# Recognition of a Nocardia DUF2283 protein by a helical minibinder

The target is a DUF2283 domain-containing protein from Nocardia, possibly a single domain of it. Its binding site spans β-strands and adjoining loops, where acidic side chains lie among hydrophobic and small polar ones. The binder is a 93-residue, three-helix miniprotein.

Target sequence: MTFDAQANAAMIYLEGRIGAGEAVRQQTVTVEGADIVLDFSSDDLLLGIEIIGARAIIPAEALSAAEQLG

Starting binder: MSASVRERLLAAADRAVGLMIYHFKHRGVTYEEAQRQGTAFLEEVLDQSVAQYYASGELDPERDAGEVREVAEEAVEIFLVRLEERVEALRAQ

Predicted structure:
Amino acid sequence: MTFDAQANAAMIYLEGRIGAGEAVRQQTVTVEGADIVLDFSSDDLLLGIEIIGARAIIPAEALSAAEQLG
Amino acid sequence: MSASVRERLLAAADRAVGLMIYHFKHRGVTYEEAQRQGTAFLEEVLDQSVAQYYASGELDPERDAGEVREVAEEAVEIFLVRLEERVEALRAQ
């Protein structure tokens, strides 16, 4: 898991980073204080999960242990 | 609507800024694309949140529909202003 503190966003990638144009469809699930975004390839394969509002729904210890992006 | 519901709905604008700044920095999304994609994302998120608040009874469609529309418009305005500020800050670094 990676965490970008400026964006307050955590990312979970299944096959490494998502490059430009690789995610062609998204599905969003909104919860209180956060949005969970599922990124899909053109083949409808799950590439990763973006969690916006990460501090609201991810334990602080998990965010501290994540790879920090600057 | 209650002040807390209004604040929670408006907070979606900052999350939309966060997502679009991440995409701007790391996924080759242009500023113009971020404006368009972030507005669409924000509108979808607000629709989901409003539907959830109607289902919970925290909003009432007969009482709150006008204010919901006004808050959604304000959220998009906040998003566009704050996105611009964040992009300008990144370019100045």

All structures and outcomes described here come from computation, and none from experiment. Each variant is made from and compared with the parent, the best design so far. Mutations always refer to the binder.

## The acidic loop and its neighbouring strands

With p.Arg8Lys and p.Gln52Lys, computed binding goes down sharply. On helix 1, Lys8 keeps the salt bridge that arginine makes with target Glu32. On helix 2, Lys52 gives up a hydrogen bond to the backbone of target Thr30 and only grazes Val31 and Glu32. Binder Tyr53 also loses its hydrogen bond to Glu32. The cost may lie in these lost bonds, since the charge pair survives.

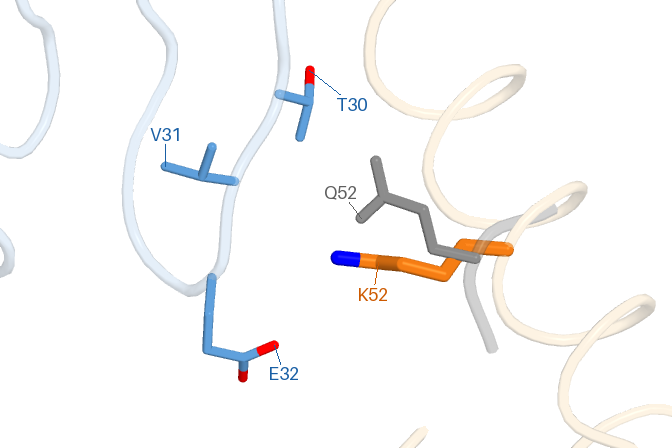
The p.Gln52Lys site, with the old side chain in gray, the new one in orange, and target Thr30, Val31 and Glu32 in blue. Here and below, any dashes link polar atoms that lie close in one sampled model; the text follows the consensus of the predictions, so the two can differ.

The variant carrying p.Arg8Gln, p.Arg15Asp and p.His26Arg greatly underperforms in silico. In the parent, Arg15 of helix 1 lies against target Gly33, Ala34, Ile52 and Gly53 and pairs with Asp35, while binder His26 only brushes target Asp4. The variant cannot be placed reliably. Plausibly, aspartate repels Asp35 while glutamine forfeits the charge pair with Glu32.

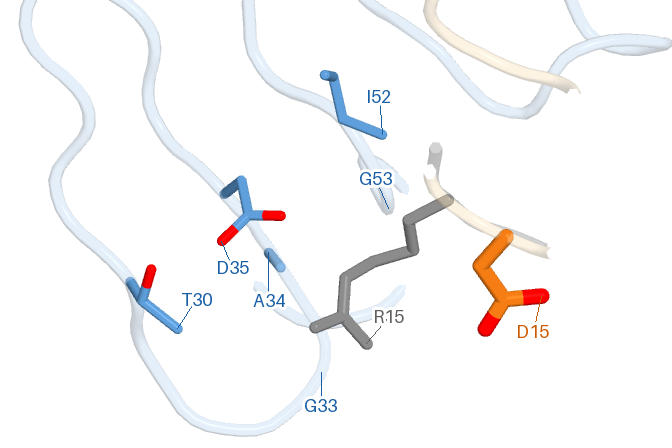
The p.Arg15Asp site with target Gly33, Ala34, Asp35 and Ile52.

Combining p.Arg8Tyr, p.Gly18Val and p.Leu19Tyr gives a variant predicted to bind far worse. In helix 1, Val18 now rests on target Ala7 and Ile52, and Tyr19 adds target Val37 to leucine's contact with Ile52. However, binder Tyr8 trades the Glu32 salt bridge for hydrogen bonds to the backbone of target Val31 and Gly33, and binder Tyr53 releases Glu32. The added packing apparently fails to offset the disturbance at this loop.

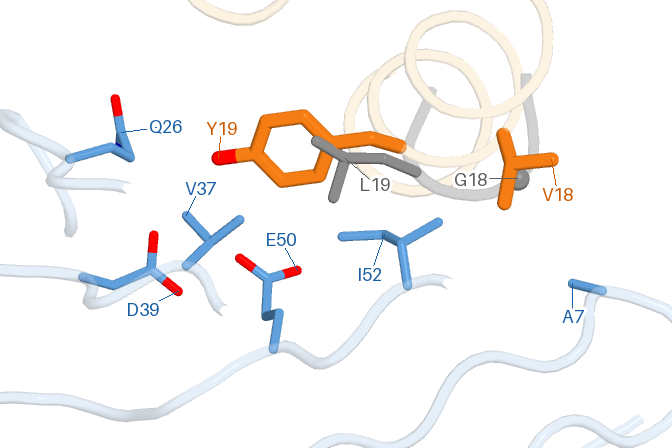
Mutations p.Leu19Tyr and p.Gly18Val beside target Ala7, Val37, Glu50 and Ile52.

Computed binding goes down steeply with p.Arg15Leu and p.Tyr53His, and no dependable bound arrangement emerges. Leucine can mimic arginine's hydrocarbon stem but cannot pair with target Asp35. Histidine, shorter than tyrosine, may fall short of target Glu32.

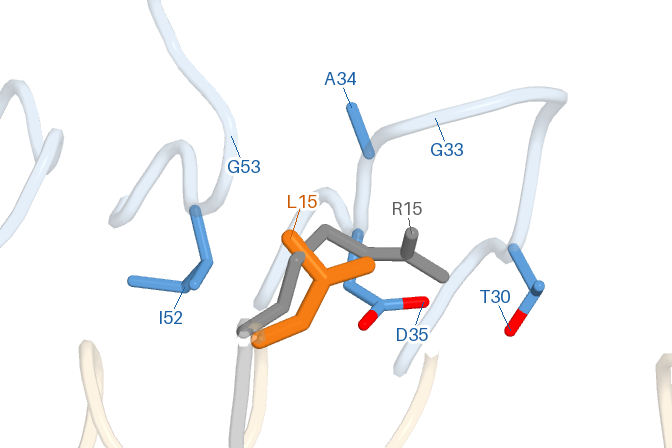
The p.Arg15Leu site with target Gly33, Asp35 and Ile52.

Together, p.Arg15Met, p.Tyr22Phe and p.Gln52Met underperform in silico by a wide margin, leaving the binding mode uncertain. Each removes a polar group that the parent directs at the target: the guanidinium at Asp35, the hydroxyl at Tyr13 and the amide at the Thr30 backbone. Similar bulk seems insufficient, although the individual costs cannot be separated.

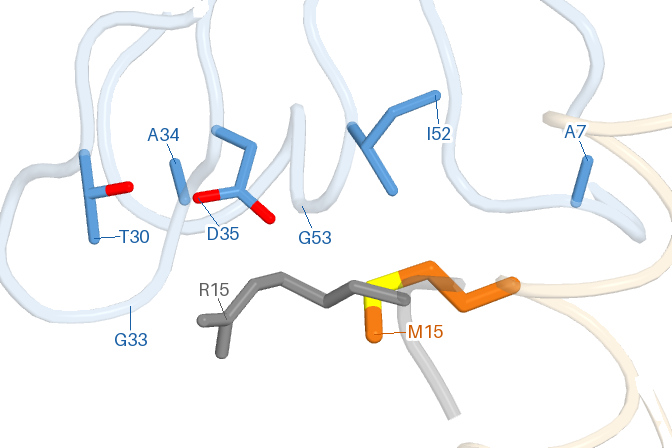
The p.Arg15Met site with target Ala34, Asp35, Ile52 and Gly53.

## The two ends of the interface

A variant with p.Tyr22Asn and p.Arg27Tyr is predicted to bind much worse. The parent's Tyr22 lies on target Met11 and bonds to Tyr13. Its Arg27, in the loop after helix 1, leans on target Ile18 and forms salt bridges with Asp39 and Glu50. The variant has no trustworthy placement, perhaps because it sheds both an aromatic surface at position 22 and a complementary charge at 27.

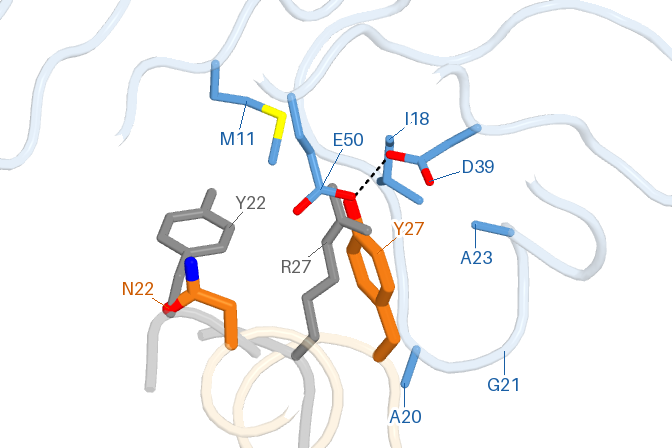
Mutations p.Arg27Tyr and p.Tyr22Asn near target Met11, Ile18, Asp39 and Glu50.

With p.Arg8His and p.Ser49Thr, computed binding goes down. Binder His8, short and mostly neutral, makes no lasting contact, and Thr49 in helix 2 skims target Thr30 just as serine does. Target Glu32 loses both its salt bridge and its bond from binder Tyr53, which probably outweighs a new bond between binder Lys25 and the backbone of target Gly70.

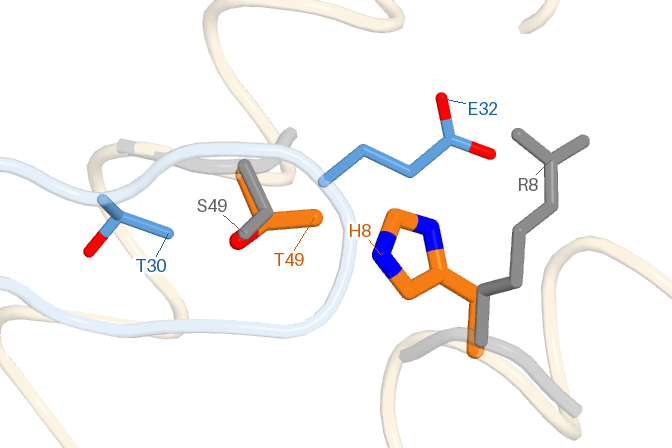
Mutations p.Arg8His and p.Ser49Thr with target Thr30 and Glu32.

The pair p.His23Ile and p.Tyr53Phe underperforms the parent in silico. Neither new side chain can hydrogen-bond, so the links to target Glu50 and Glu32, respectively, disappear. Along helix 2, Phe41 also loses its packing against target Thr28 and Val37, and Val45 against Thr30, suggesting that the whole helix sits less snugly.

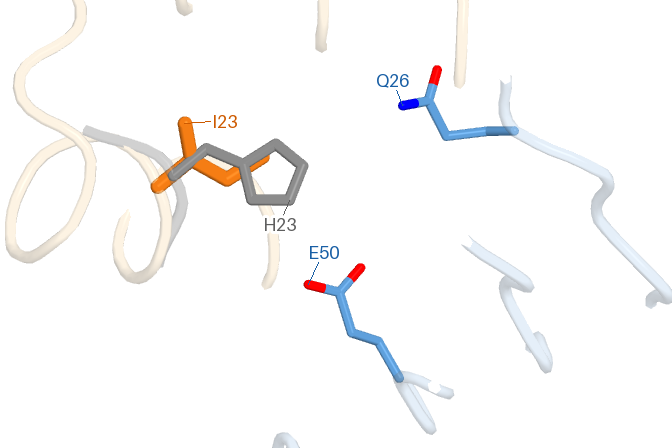
The p.His23Ile site with target Gln26 and Glu50.

Introducing p.Arg15Asn, p.Ser49Asn and p.Arg86Asp sends computed binding far down, with no well-defined complex. Neutral Asn15 cannot supply the salt bridge to target Asp35. On helix 3, Asp86 is a poor substitute for the arginine that bonds to the backbone of target Gln6. Either loss may contribute, whereas binder Ser49 has little contact to lose.

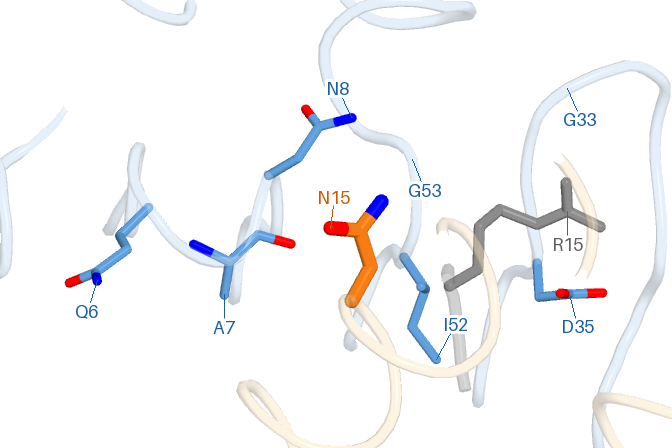
The p.Arg15Asn site with target Gly33, Asp35 and Ile52.

## The rim and the face of the sheet

The variant with p.Glu44Asp and p.Ala55Glu is predicted to bind better. Both positions lie in helix 2: residue 44 only grazes target Thr28 in either form, and residue 55 has no persistent partner. The contacts do not explain the gain. Both mutations pass into the new parent.

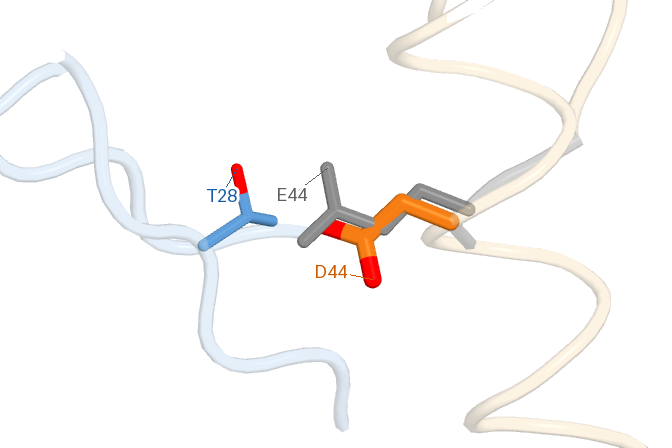
The p.Glu44Asp site beside target Thr28.

Against this parent, p.Arg15Glu with p.Tyr53Arg underperforms heavily in silico and yields no reliable complex. Glutamate puts a negative charge where arginine pairs with target Asp35, so repulsion is a likely cause. Binder Arg53 could in principle replace tyrosine's bond to target Glu32 with a salt bridge, but there is no sign of rescue.

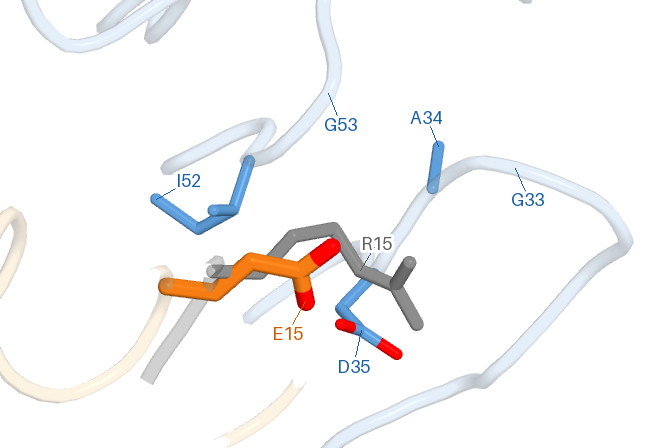
The p.Arg15Glu site with target Gly33, Ala34, Asp35 and Ile52.

Computed binding goes down markedly with p.His23Leu, p.Arg27Leu and p.Gln52Lys. The leucines remove the polar groups that meet target Glu50 and Asp39, and lysine replaces the glutamine bonded to the target's Thr30 backbone. The variant's position is unresolved, but covering carboxylates with hydrocarbon would be expected to carry a desolvation cost.

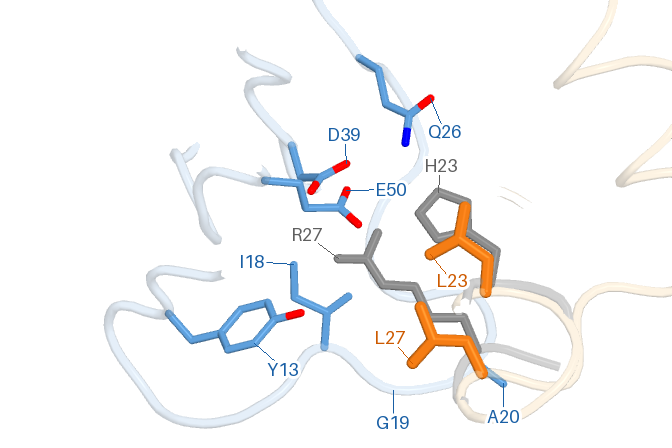
Mutations p.Arg27Leu and p.His23Leu, laid onto the parent's pose, with target Ile18, Asp39 and Glu50.

The combination of p.Glu7Ala, p.Leu19Arg and p.Glu85Ala greatly outperforms the parent in silico. Binder Arg19 retains leucine's packing against target Ile52 while adding a salt bridge to Glu50 and a hydrogen bond to Gln26. Its hydrocarbon stem and charged tip appear well matched to this mixed surface. Binder Tyr22 gains a bond to target Thr2 and packing against Asp4 and Ala9, although binder Arg15 and His23 lose their packing against Asp35 and Glu50, respectively.

Positions 7 and 85 have no steady partners, yet removing their negative charges may ease the approach to an acidic target, so Arg19 cannot take sole credit. All three mutations are carried forward.

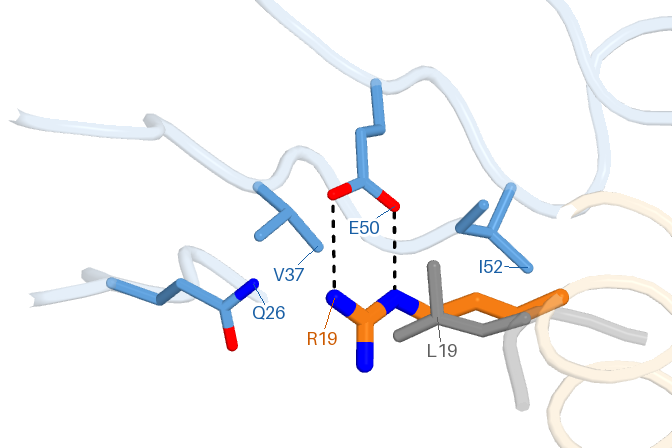
The p.Leu19Arg site with target Gln26, Val37, Glu50 and Ile52.

With p.Arg8Lys, p.Asp44Asn and p.Ser49His, computed binding is essentially unchanged, and the parent is retained. Binder Lys8 preserves the Glu32 salt bridge, Asn44 remains marginal at target Thr28, and His49 settles against target Thr30 and bonds to Asp35. Binder Val45 and Gln52 gain contacts with Thr30, but Gln48 loses its bond to that residue's backbone and Tyr53 its bond to Glu32. Gains and losses may cancel. Because Lys8 and the broken Tyr53 bond are tolerated here, Lys52 becomes the likelier liability in the first variant.

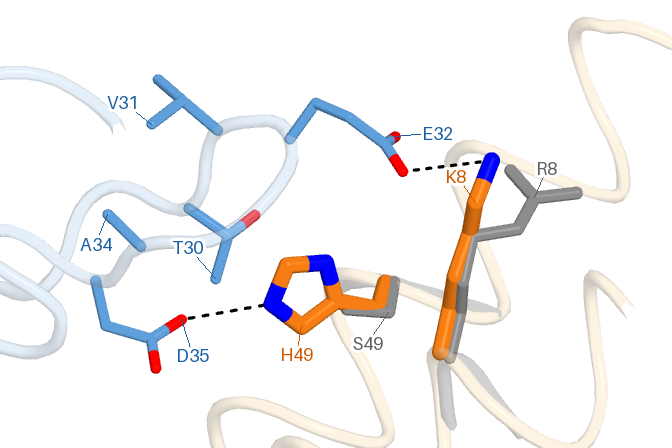
Mutations p.Ser49His and p.Arg8Lys with target Thr30, Glu32 and Asp35.

## The end of helix 1 and the target's termini

The variant bearing p.Lys25His and p.Gln52Arg is predicted to bind far worse and has no settled orientation. The parent's Lys25 pairs with target Asp4 and bonds to the Gly70 backbone, a role for which histidine probably lacks the reach and charge. Arginine may also fail to reproduce glutamine's bond to the target's Thr30 backbone.

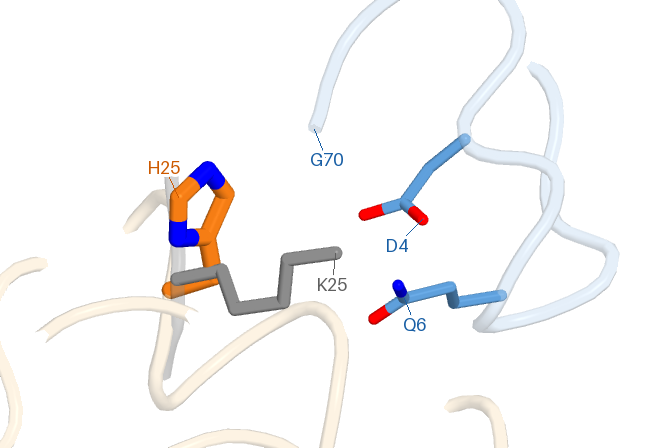
The p.Lys25His site with target Asp4, Gln6 and Gly70.

Computed binding goes down sharply with p.Arg19Phe, p.Tyr22Phe and p.His26Asn. Binder Phe19 lies against target Val37 and Ile52 but cannot bond to Gln26 or Glu50. Binder Phe22 stays on target Asp4 and Met11 while losing Thr2, Ala9 and Leu69. Binder Asn26 gives up histidine's bond to Asp4 and its packing against Leu69. Binder Lys25 and Phe41 also release target Gly70 and Val37, respectively. Hydrophobic contact alone seems unable to replace this polar network.

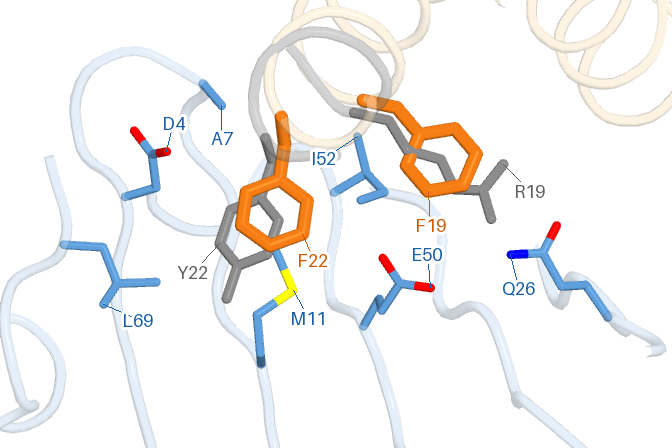
Mutations p.Tyr22Phe and p.Arg19Phe with target Asp4, Met11, Gln26, Glu50 and Ile52.

The pair p.Arg27Lys and p.Tyr53Phe performs about as well as the parent in silico and is not adopted. In this parent, Arg27 rests on target Ile18 without its earlier salt bridges, and lysine merely brushes Tyr13 and Ile18. Binder Phe53 loses the bond to target Glu32. That bond thus appears dispensable, which points to p.His23Ile as the more probable cause of the earlier decline involving p.Tyr53Phe.

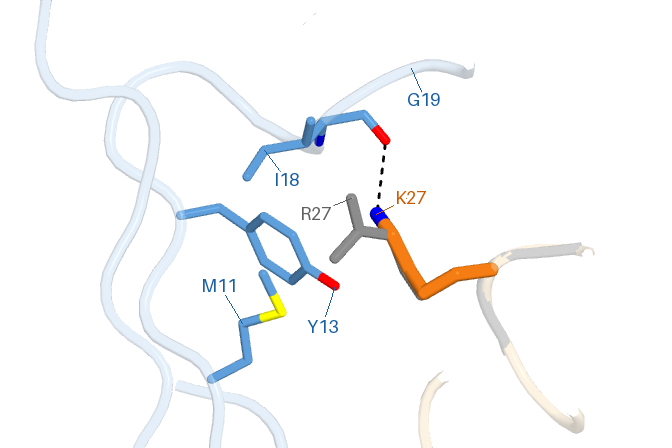
The p.Arg27Lys site with target Met11, Tyr13, Ile18 and Gly19.

## The interface as a whole

The best design carries p.Glu7Ala, p.Leu19Arg, p.Glu44Asp, p.Ala55Glu and p.Glu85Ala. It is predicted to bind far better than the starting binder, through a confidently modelled interface.

Final binder: MSASVRARLLAAADRAVGRMIYHFKHRGVTYEEAQRQGTAFLEDVLDQSVAQYYESGELDPERDAGEVREVAEEAVEIFLVRLEARVEALRAQ

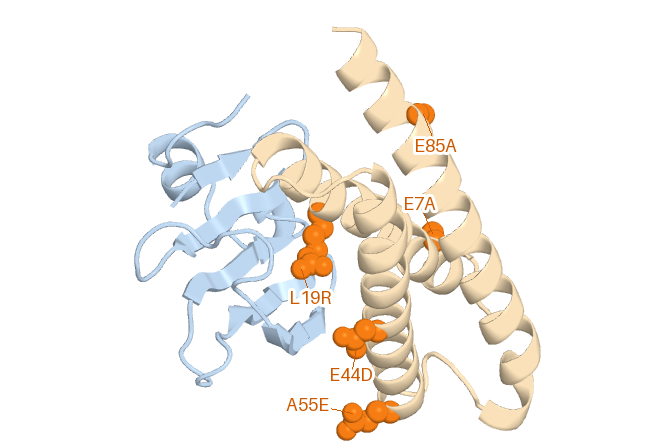
The final complex, with the target in pale blue, the binder in pale orange and side chains that differ from the start as orange spheres.

The predictions favor a binder that meets the target's acidic residues with long, positively charged side chains along helix 1. Arg15 pairs with target Asp35 and Arg19 with Glu50, and both also cover Ile52. Position 8 suits arginine, or apparently lysine, opposite Glu32, and position 25 suits lysine opposite Asp4. Polar rings complete this face, with binder Tyr22 covering target Met11 and bonding to Thr2, His23 bonding to Glu50, and His26 to Asp4.

On helix 2, the favored design keeps hydrophobic Phe41 and Val45 against the strand bearing target Asp35, and the amides of Gln48 and Gln52 on the backbone around target Thr30. Conservative changes at binder positions 27, 44 and 53 appear tolerable.

The predictions disfavor neutral or acidic residues at position 15, aromatic rings at 19, loss of tyrosine at 22, replacement of Gln52, and purely hydrophobic side chains facing target Glu50. Because every variant combines mutations, these preferences are inferred from patterns, the most consistent being the large predicted loss whenever Arg15 is replaced.